Scientist: The target is the DUF1496 domain-containing protein from Dickeya, possibly just one domain of it: MKIRAMVWWILILFPAVTWADYRECNIANGQVISCGPWFQGSAPILQNGEYRKCTIANGRVTFCATWYQGSTVVLKEGAYRECNIANGRVTFCGKWYQGKAVVNTLN
The starting antibody, heavy chain then light, each numbered straight through from its first residue: VH: QVQLVQSGAEVKKPGASVKVSCKASGYTFSRHSLSWVRQAPGQGLEWMGWINKYVDDISYNQKLQGRVTMTTDTSTSTAYMELRSLRSDDTAVYYCARGNYLRLSLLVYWGQGTLVTVSS VL: DIVMTQSPDSLAVSLGERATINCKSSQSLLGSGSSVSFLTWYQQKPGQPPKLLIYWASTRESGVPDRFSGSGSGTDFTLTISSLQAEDVAVYYCQSFYEGVITFGQGTKLEIK

Predicted structure:
Amino acid sequence: MKIRAMVWWILILFPAVTWADYRECNIANGQVISCGPWFQGSAPILQNGEYRKCTIANGRVTFCATWYQGSTVVLKEGAYRECNIANGRVTFCGKWYQGKAVVNTLN
Amino acid sequence: QVQLVQSGAEVKKPGASVKVSCKASGYTFSRHSLSWVRQAPGQGLEWMGWINKYVDDISYNQKLQGRVTMTTDTSTSTAYMELRSLRSDDTAVYYCARGNYLRLSLLVYWGQGTLVTVSS
Amino acid sequence: DIVMTQSPDSLAVSLGERATINCKSSQSLLGSGSSVSFLTWYQQKPGQPPKLLIYWASTRESGVPDRFSGSGSGTDFTLTISSLQAEDVAVYYCQSFYEGVITFGQGTKLEIK
């Protein structure tokens, strides 16, 4: 007898499509001044209130690992700042950031 | 397309509180900061602070220290500004305003304003 | 705290003439490592909310007529209306962003002479 495994049985569990458009942007005085093409690679991303190291393809998150440990650029107190992250949570933020960072540019 | 619609005018007595609402449409409310700005009659603009719940970022103008609370309700796409212990010099038009999606300090979209009158 | 000072407090200019409004910041608004100064200009007509005109000192917002221009860098900035029209009667505000804080100038009232 033929399989009804109808291809729709094979649930491809895609992560929920998040509204995201990640790009590498230039930041001055904690504000974005220009952005490049869609980001490809890994970056610390805020996911459900916690920072995780996530893989990004074509500007969209495809996979997130465990809690991030380290420093990253965070929007805090109205500006992008370099902050320390412990167990996915912000612990200390410095002054406004100048440099490149991965930013969700979705309007 | 972005639209900010505020609650109606209010008359309050000194010592009371007021809570002004700002209903947003035409964008993803939870992702963007919203500022509150007030203007006393015949006076200039005064920034009161902003709120962005997506990143848990709330910042108040220190001159309003302890009297202002900003909140949001994402299920209704509505922001609120509450000012407590009202004084006559709090009489002003209160605006909500939102920036461009990348340029957080620009106030591009403005609500129509809410007049709050504080008088005995 | 940053102080934003506009001059003059008011001015009257004949139709078709040039209007110039100055804004001074007590702190440099120049972005570290860039040519961008974080100064914004707004127009507010009677009974209306403010309208964004110019950002980053000199970049015109979409839909703003070419007669509006901004110049300056660091601490000293200028808004220029090259040929004043009747609909330009308004109060003009400069705005800084510095250390996460938005501060407005006191405003400049522009009238027709």
Every structure and every verdict on binding here is computed, and none has been measured.

Scientist: Take the starting design as the template, to be replaced only by a mutant predicted to bind better. The first mutant carries two edits: heavy aspartate 57 to tryptophan, in CDR-H2, and light valine 36 to tyrosine, in CDR-L1. Is it a tighter or a looser binder?

Colleague: Much looser, by prediction, so the template stays. In the template, heavy Asp57 packs on the target's Lys76 and its side chain hydrogen-bonds to the backbone of Glu77 and Gly78. Light Val36 packs on the target's Ile33. With both edits in, the model no longer settles on a trustworthy pose, so there are no new contacts to read. Both new side chains are far bulkier than the old ones, but nothing here says which edit does the harm.

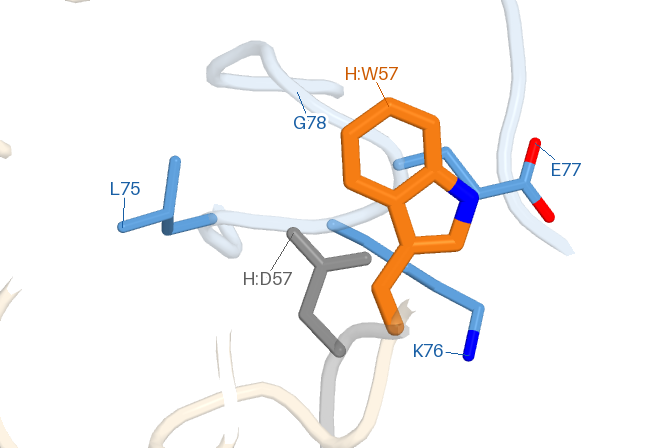
Heavy aspartate 57 to tryptophan, old side chain gray and new one orange, with the target's Leu75, Lys76, Glu77 and Gly78 in blue. Throughout, dashed lines are the polar contacts of just the one model drawn; the text counts only contacts that most of the models share.

Scientist: Next, a single edit in CDR-L1: light phenylalanine 38 to serine. Is it likely to make the binder stickier?

Colleague: No, the prediction is a much less sticky binder, and the template is unchanged. Light Phe38 lies against the target's Ala28, Asn29, Gln31 and Ile33. With serine there, the modelled complex has no dependable pose. A likely reason is size and polarity: serine is too small and too polar to replace an aromatic ring against Ala28 and Ile33.

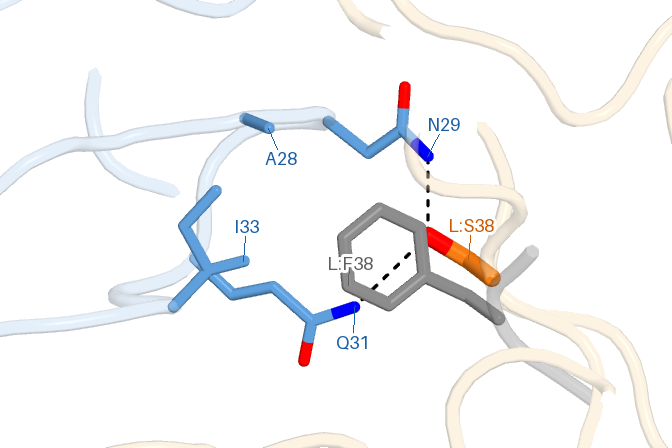
Light phenylalanine 38 to serine, with the target's Ala28, Asn29, Gln31 and Ile33.

Scientist: Now heavy valine 55 to tyrosine, in CDR-H2, together with light valine 101 to proline, in CDR-L3. Would that be a step backward?

Colleague: No, a step forward in the predictions, and this mutant becomes the template. Heavy Val55 packs only on the target's Leu75, while Tyr55 packs on both Leu46 and Leu75. Next to it, heavy Tyr54 now packs on Leu46 and hydrogen-bonds to its backbone. Light residue 101 has no steady contact with the target before or after. Some contacts go, including heavy Arg31 on Leu106. The larger aromatic side chain probably covers more of the two leucines, though the edits come as a pair and proline's share is unknown.

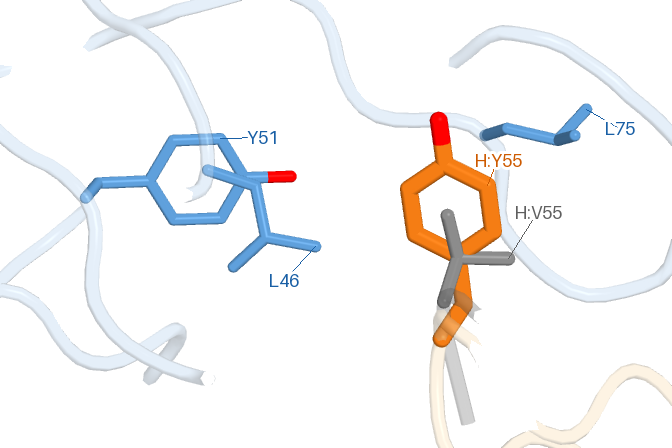
Heavy valine 55 to tyrosine, with the target's Leu46, Tyr51 and Leu75.

Scientist: Staying on the heavy chain, two edits in CDR-H1: arginine 31 to asparagine and histidine 32 to isoleucine. Where does this mutant stand relative to the template?

Colleague: Far behind it, as modelled, so the template holds. Neither original residue does much: Arg31 only grazes the target's Thr18, and His32 only grazes Asn107. Asn31 gains a side-chain hydrogen bond to the backbone of Asn104, while Ile32 still makes only slight contact. The losses are elsewhere on the heavy chain: Tyr55 comes off Leu46, Tyr101 off Asn107 and Leu102 off Thr105. One new polar contact may simply not repay that lost packing.

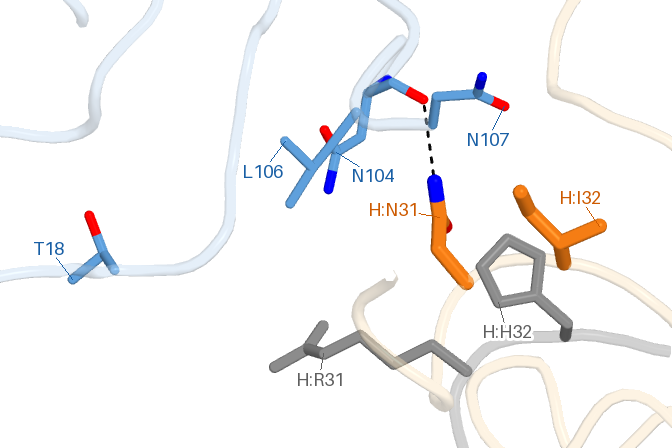
Heavy arginine 31 to asparagine and histidine 32 to isoleucine, with the target's Thr18, Asn104, Leu106 and Asn107.

Scientist: Two light-chain edits, then: valine 36 to leucine in CDR-L1 and phenylalanine 97 to leucine in CDR-L3. Does the mutant gain or lose affinity?

Colleague: It is predicted to lose affinity, and it is set aside. Leu36 does pack on the target's Ile33, which Val36 only grazes in the template. Light Phe97 packs on Gln31, Gly78 and Trp96, and its backbone hydrogen-bonds to Gln31. Leu97 keeps Gln31 and Trp96 but drops Gly78, and its backbone bonds to Asn29 instead. Light Tyr98 also loses its hydrogen bond and packing with Asn29. Losing the aromatic ring at 97 may matter, but the two edits are not separated.

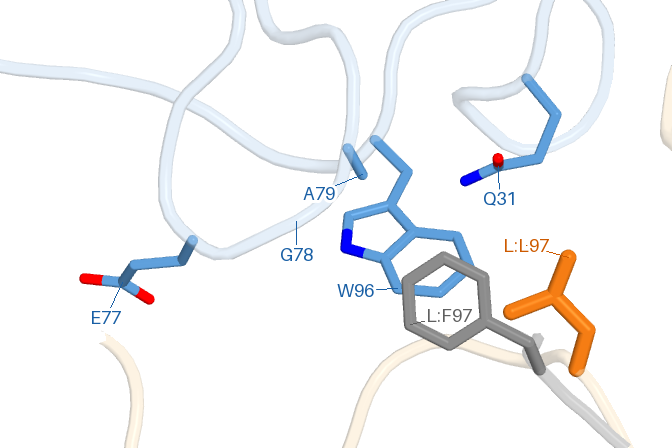
Light phenylalanine 97 to leucine, with the target's Gln31, Glu77, Gly78, Ala79 and Trp96.

Scientist: What about heavy leucine 104 to valine, in CDR-H3, with light leucine 30 to proline, in CDR-L1? Tighter or looser?

Colleague: Much looser, according to the model, so there is no change of template. The edited positions themselves look healthy. Val104 still packs on the target's Leu75 and Gly78 and adds a backbone hydrogen bond to Gln31. Pro30 makes a backbone hydrogen bond to Asn29, where Leu30 has only slight contact. Meanwhile light Ser32 loses its backbone bond to Gln98, and light Phe97 loses its own to Gln31. These contacts don't really explain so large a drop.

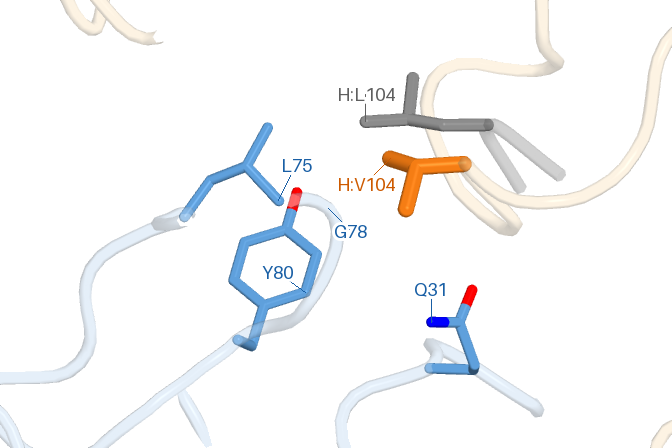
Heavy leucine 104 to valine, with the target's Gln31, Leu75, Gly78 and Tyr80.

Scientist: Here light valine 36 to tyrosine is tried alone. Is that likely to make the binder stickier?

Colleague: No, much less sticky by prediction, and the template survives. Oddly, Tyr36 packs on the target's Ile33 more firmly than Val36 does. The cost shows up at light Phe97, which loses its backbone hydrogen bond to Gln31 and its packing on Gly78. The extra size of tyrosine may be disturbing that neighboring contact. This edit was also in the first mutant, so it could account for that loss, although the template was different then.

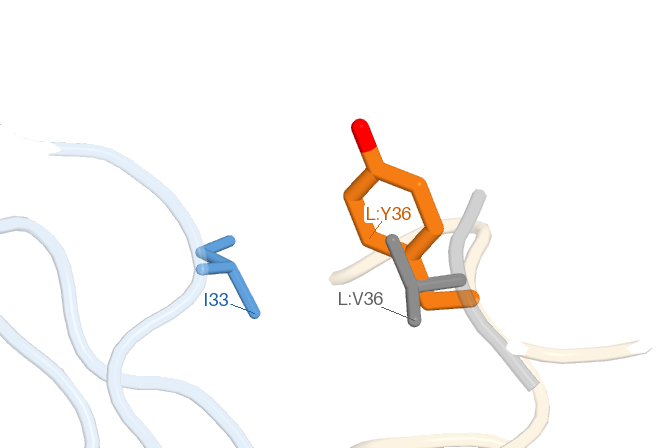
Light valine 36 to tyrosine, with the target's Ile33.

Scientist: Heavy aspartate 57 to glycine in CDR-H2, plus heavy leucine 102 to tyrosine in CDR-H3. Would that be a step backward?

Colleague: Yes, predicted binding worsens a great deal, and the mutant is dropped. Asp57 packs on the target's Lys76 and Glu77 and hydrogen-bonds to the backbone of Glu77, even though its negative charge sits close to that of Glu77. Gly57 has no steady contact at all. Tyr102 looks fine by comparison, packing on Val32 and Thr105 where Leu102 packs on Thr105 alone. The contacts point toward position 57, since glycine has no side chain to offer, but the pair is never split.

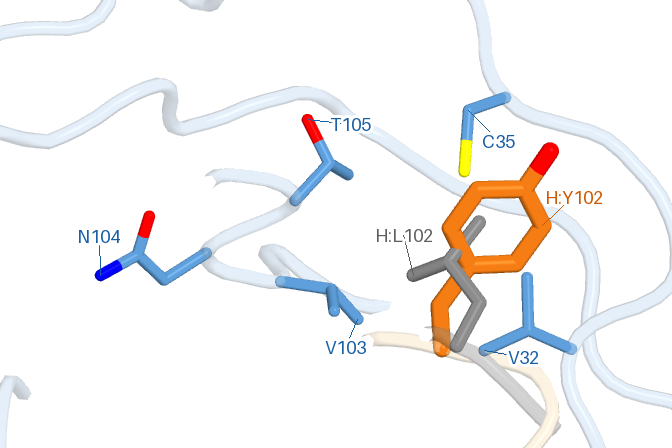
Heavy leucine 102 to tyrosine, with the target's Val32, Cys35, Val103, Asn104 and Thr105.

Scientist: Back to the light chain, with phenylalanine 38 to tyrosine as the only edit. Where does it stand relative to the template?

Colleague: Far behind, in the predictions, and the template remains. The ring is kept and a hydroxyl is added. Tyr38 hydrogen-bonds to the backbone of the target's Ala28 and packs on Asn29 and Gln31, but it gives up the packing on Ala28 and Ile33. Light Ser32 and Phe97 also lose backbone hydrogen bonds, to Gln98 and Gln31. The added polarity probably suits this greasy spot poorly.

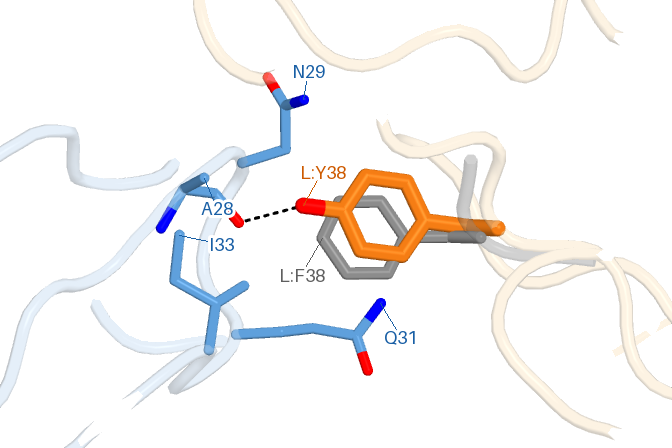
Light phenylalanine 38 to tyrosine, with the target's Ala28, Asn29, Gln31 and Ile33.

Scientist: Two heavy-chain edits: threonine 28 to asparagine in CDR-H1 and tyrosine 101 to lysine in CDR-H3. Does affinity go up or down?

Colleague: Down, on the computed ranking, so the template is kept. Residue 28 has no steady contact with the target in either form. Tyr101 packs on the target's Thr105 and Asn107. Lys101 swaps both for Leu106, packing on it and hydrogen-bonding to its backbone. The contacts suggest that position 101 matters more, perhaps because lysine has no aromatic ring to lay against this stretch, but asparagine 28 is not cleared.

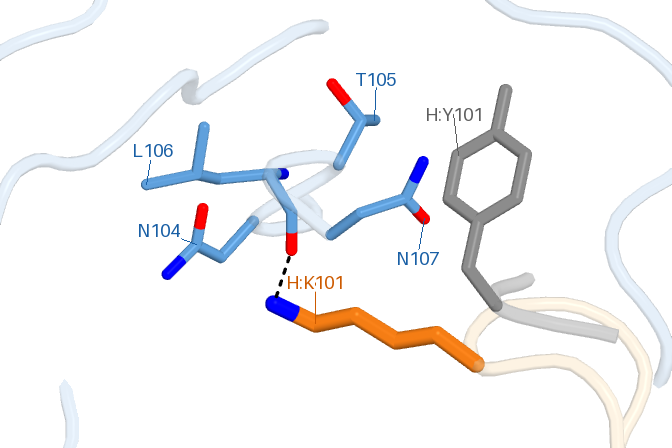
Heavy tyrosine 101 to lysine, with the target's Asn104, Thr105, Leu106 and Asn107.

Scientist: A single edit in CDR-H3: heavy leucine 104 to histidine. Tighter or looser?

Colleague: Tighter, by prediction, and this mutant takes over as the template. Leu104 packs on the target's Leu75 and Gly78, while His104 keeps only Leu75. In return, heavy Asp57 regains a side-chain hydrogen bond to the backbone of Gly78. With just one edit, the gain belongs to histidine. That nearby bond may be part of the reason, and a purely greasy side chain is evidently not required here.

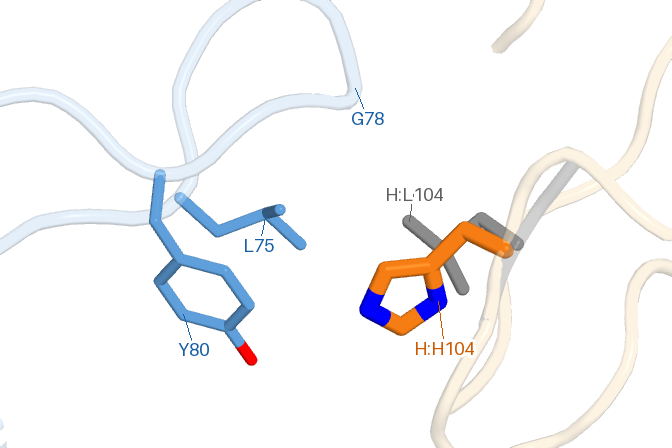
Heavy leucine 104 to histidine, with the target's Leu75, Gly78 and Tyr80.

Scientist: On that new template, heavy tyrosine 55 to alanine and light phenylalanine 38 to arginine. Is the binder likely to be stickier?

Colleague: No, far less sticky in the model, and the template stands. Tyr55 packs on the target's Leu46 and Leu75, and Phe38 packs on Ala28, Gln31 and Ile33. With both replaced, no reliable pose comes out. Alanine is probably too small to cover two leucines, and arginine brings a charge to a mostly greasy patch. Either edit could be enough, and the result can't say which.

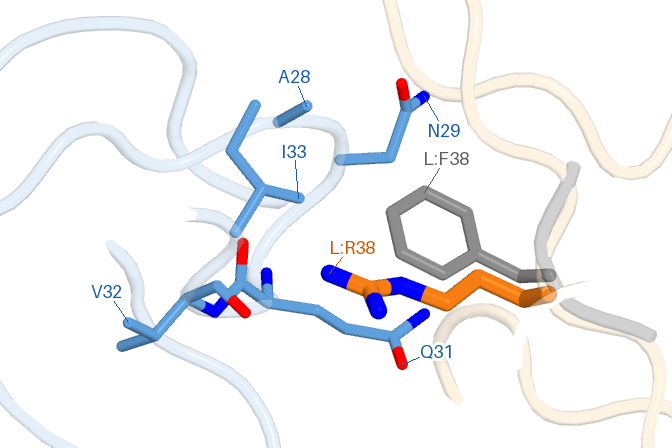
Light phenylalanine 38 to arginine, laid onto the earlier design's pose, with the target's Ala28, Asn29, Gln31, Val32 and Ile33.

Scientist: A gentler edit in CDR-L1: light serine 32 to threonine. Would it be a step backward?

Colleague: No, more like standing still: predicted binding is about the same, so the template is not replaced. Ser32 makes a backbone hydrogen bond to the target's Asn29. Thr32 keeps it and adds a side-chain hydrogen bond to the same residue, with no predicted benefit. Both residues are small and carry a hydroxyl, which probably explains why the swap is tolerated.

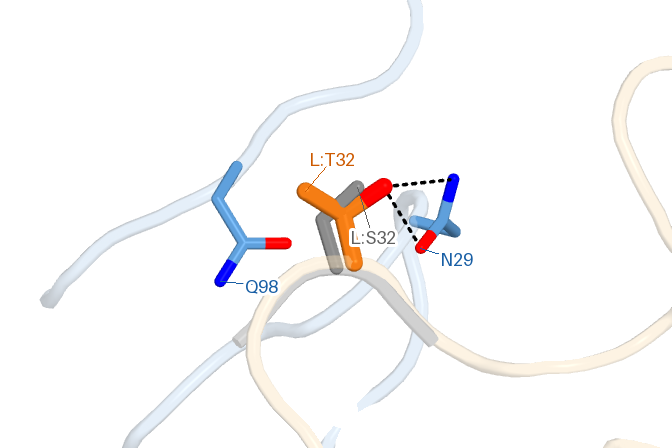
Light serine 32 to threonine, with the target's Asn29 and Gln98.

Scientist: Heavy aspartate 57 to tyrosine, paired with light phenylalanine 38 to serine. Where does that mutant stand?

Colleague: Behind the template, as predicted, so it goes no further. Tyr57 trades the hydrogen bonds to the backbone of the target's Glu77 and Gly78 for packing on Leu75, Lys76, Glu77 and Gly78. Ser38 trades packing on Ala28, Gln31 and Ile33 for a hydrogen bond to Asn29. Light Phe97 also loses its backbone bond to Gln31. Since serine 38 is predicted to be very costly on its own, it is the likelier culprit, and tyrosine 57 remains unjudged.

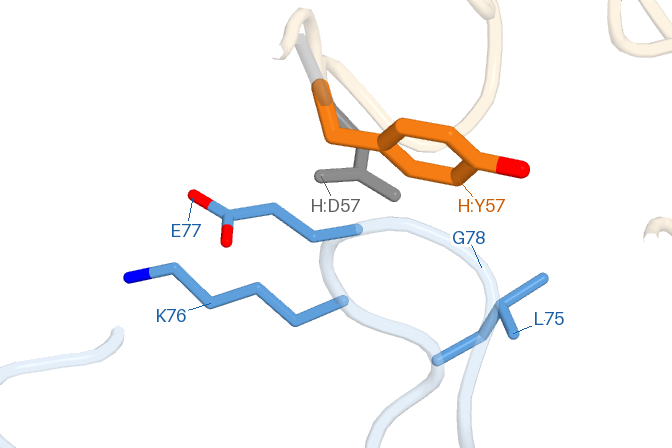
Heavy aspartate 57 to tyrosine, with the target's Leu75, Lys76, Glu77 and Gly78.

Scientist: Heavy aspartate 57 to tryptophan returns, now alongside heavy histidine 104 to proline. Does the mutant gain or lose affinity?

Colleague: It gains, by prediction, and becomes the template. Trp57 packs on the target's Lys76, Glu77 and Gly78 and hydrogen-bonds through its side chain to the backbone of Leu75. Asp57 packs on Lys76 alone, with hydrogen bonds to the backbone of Glu77 and Gly78. Pro104 barely reaches Leu75 and Gly78, where His104 packs on Leu75. The contacts favor tryptophan as the source of the gain, perhaps through its large aromatic surface, but proline's part is not isolated.

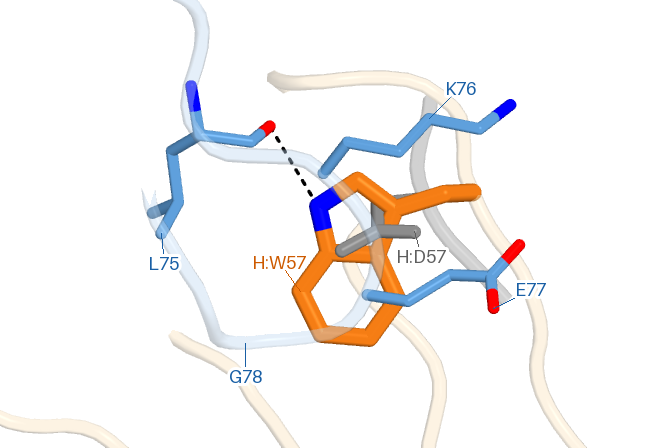
Heavy aspartate 57 to tryptophan, with the target's Leu75, Lys76, Glu77 and Gly78.

Scientist: Now two hydroxyls come off the heavy chain: tyrosine 55 to phenylalanine and tyrosine 101 to phenylalanine. Tighter or looser?

Colleague: Neither; predicted affinity matches the template, which stays. Phe55 packs on the target's Leu46 and Leu75, just as Tyr55 does. Phe101 packs on Thr105, Leu106 and Asn107, just as Tyr101 does. It seems to be the aromatic ring that counts at both positions, with the hydroxyls adding little.

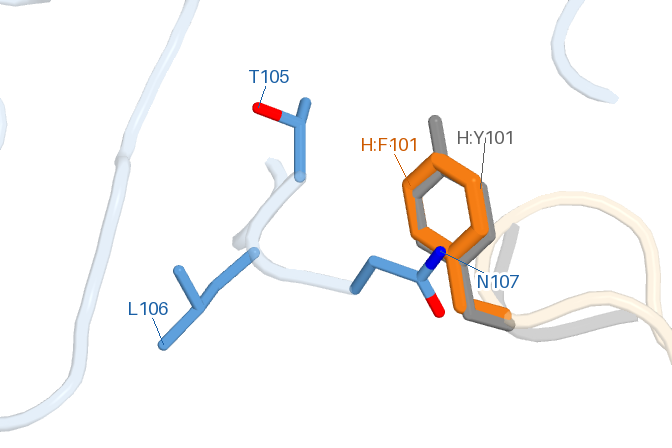
Heavy tyrosine 101 to phenylalanine, with the target's Thr105, Leu106 and Asn107.

Scientist: Two edits in CDR-H2: heavy tyrosine 55 to valine and heavy tryptophan 57 to aspartate. Stickier?

Colleague: No, much less sticky by prediction, and the template holds. Val55 only grazes the target's Leu46 and Leu75. Asp57 keeps Lys76 and bonds to the backbone of Glu77, but it loses the packing on Glu77 and Gly78 and puts a negative charge close to Glu77's own. Heavy Tyr54 also drops its bond to the backbone of Leu46. Two aromatic side chains go at once, which may explain the size of the fall, though not how it divides between them.

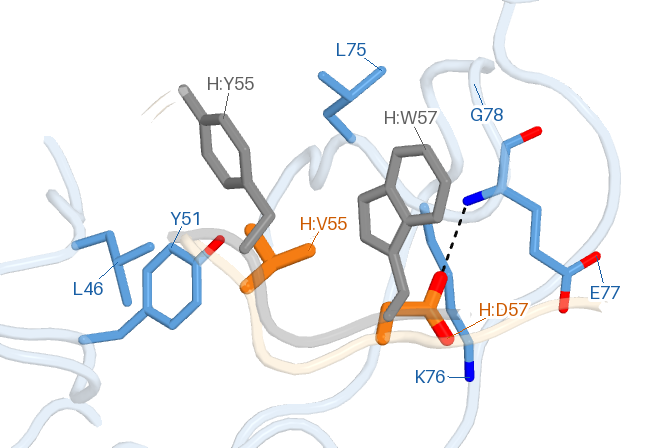
Heavy tryptophan 57 to aspartate and tyrosine 55 to valine, with the target's Leu46, Tyr51, Leu75, Lys76, Glu77 and Gly78.

Scientist: And light phenylalanine 38 to leucine with light phenylalanine 97 to asparagine. Would that be a step backward?

Colleague: Yes, a large one in the predictions, so the template is kept. Phe38 packs on the target's Ala28, Gln31 and Ile33. Phe97 packs on Gln31, Gly78, Ala79 and Trp96, with a backbone hydrogen bond to Gln31. The mutant gives no pose worth trusting. Leucine is greasy but has no ring, and asparagine is small and polar, so both probably cover less of the target. Their separate costs are unknown.

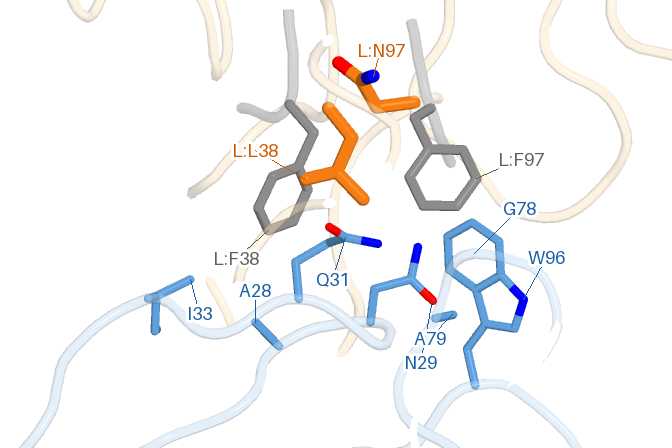
Light phenylalanine 97 to asparagine and phenylalanine 38 to leucine, with the target's Ala28, Asn29, Gln31, Ile33, Gly78, Ala79 and Trp96.

Scientist: Which design is the overall best, then?

Colleague: The current template, predicted to bind far better than the start. It differs by heavy Tyr55, Trp57 and Pro104, and by light Pro101: VH: QVQLVQSGAEVKKPGASVKVSCKASGYTFSRHSLSWVRQAPGQGLEWMGWINKYYDWISYNQKLQGRVTMTTDTSTSTAYMELRSLRSDDTAVYYCARGNYLRPSLLVYWGQGTLVTVSS VL: DIVMTQSPDSLAVSLGERATINCKSSQSLLGSGSSVSFLTWYQQKPGQPPKLLIYWASTRESGVPDRFSGSGSGTDFTLTISSLQAEDVAVYYCQSFYEGPITFGQGTKLEIK

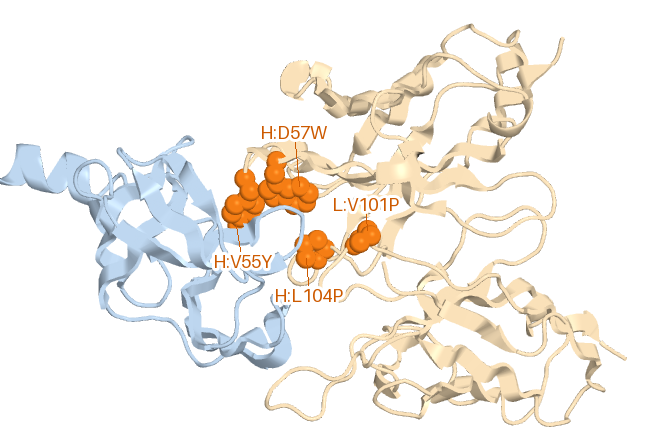
The whole final complex, target pale blue and binder pale orange, with the side chains that differ from the start as orange spheres.

Scientist: So what does this target want from a binder?

Colleague: Mostly aromatic side chains, in the right places. On the heavy chain, the predictions favor tyrosine or phenylalanine at 55, over the target's Leu46 and Leu75; valine and alanine there appear only in weaker designs. At 57 they favor tryptophan, over Lys76, Glu77 and Gly78, though its gain comes paired with proline 104. Aspartate is workable there, glycine appears only in a losing pair, and tyrosine is unresolved. At 101, tyrosine or phenylalanine suits Thr105, Leu106 and Asn107, while lysine falls in a pair.

Scientist: And position 104?

Colleague: It is more forgiving. Histidine beats leucine by itself, and proline sits in the best design, so heavy packing isn't essential. Valine is unsettled, because its one mutant also changes light residue 30.

Scientist: And the light chain?

Colleague: Keep phenylalanine at 38, against Ala28, Gln31 and Ile33. Serine and tyrosine are each predicted to be far worse alone, and arginine and leucine appear only in losing pairs. Keep valine at 36, near Ile33: tyrosine alone is far worse, and leucine is in doubt. Phenylalanine at 97, over Gln31, Gly78, Ala79 and Trp96, also looks worth keeping, though its replacements are tested only in pairs. At 32, a small residue with a hydroxyl, serine or threonine, serves Asn29. Above all, the predictions advise against putting polarity or charge at light 38, adding bulk at light 36, or shrinking the aromatic residues at heavy 55 and 57. And a new hydrogen bond is no guarantee: several mutants gain one and are still predicted to bind worse.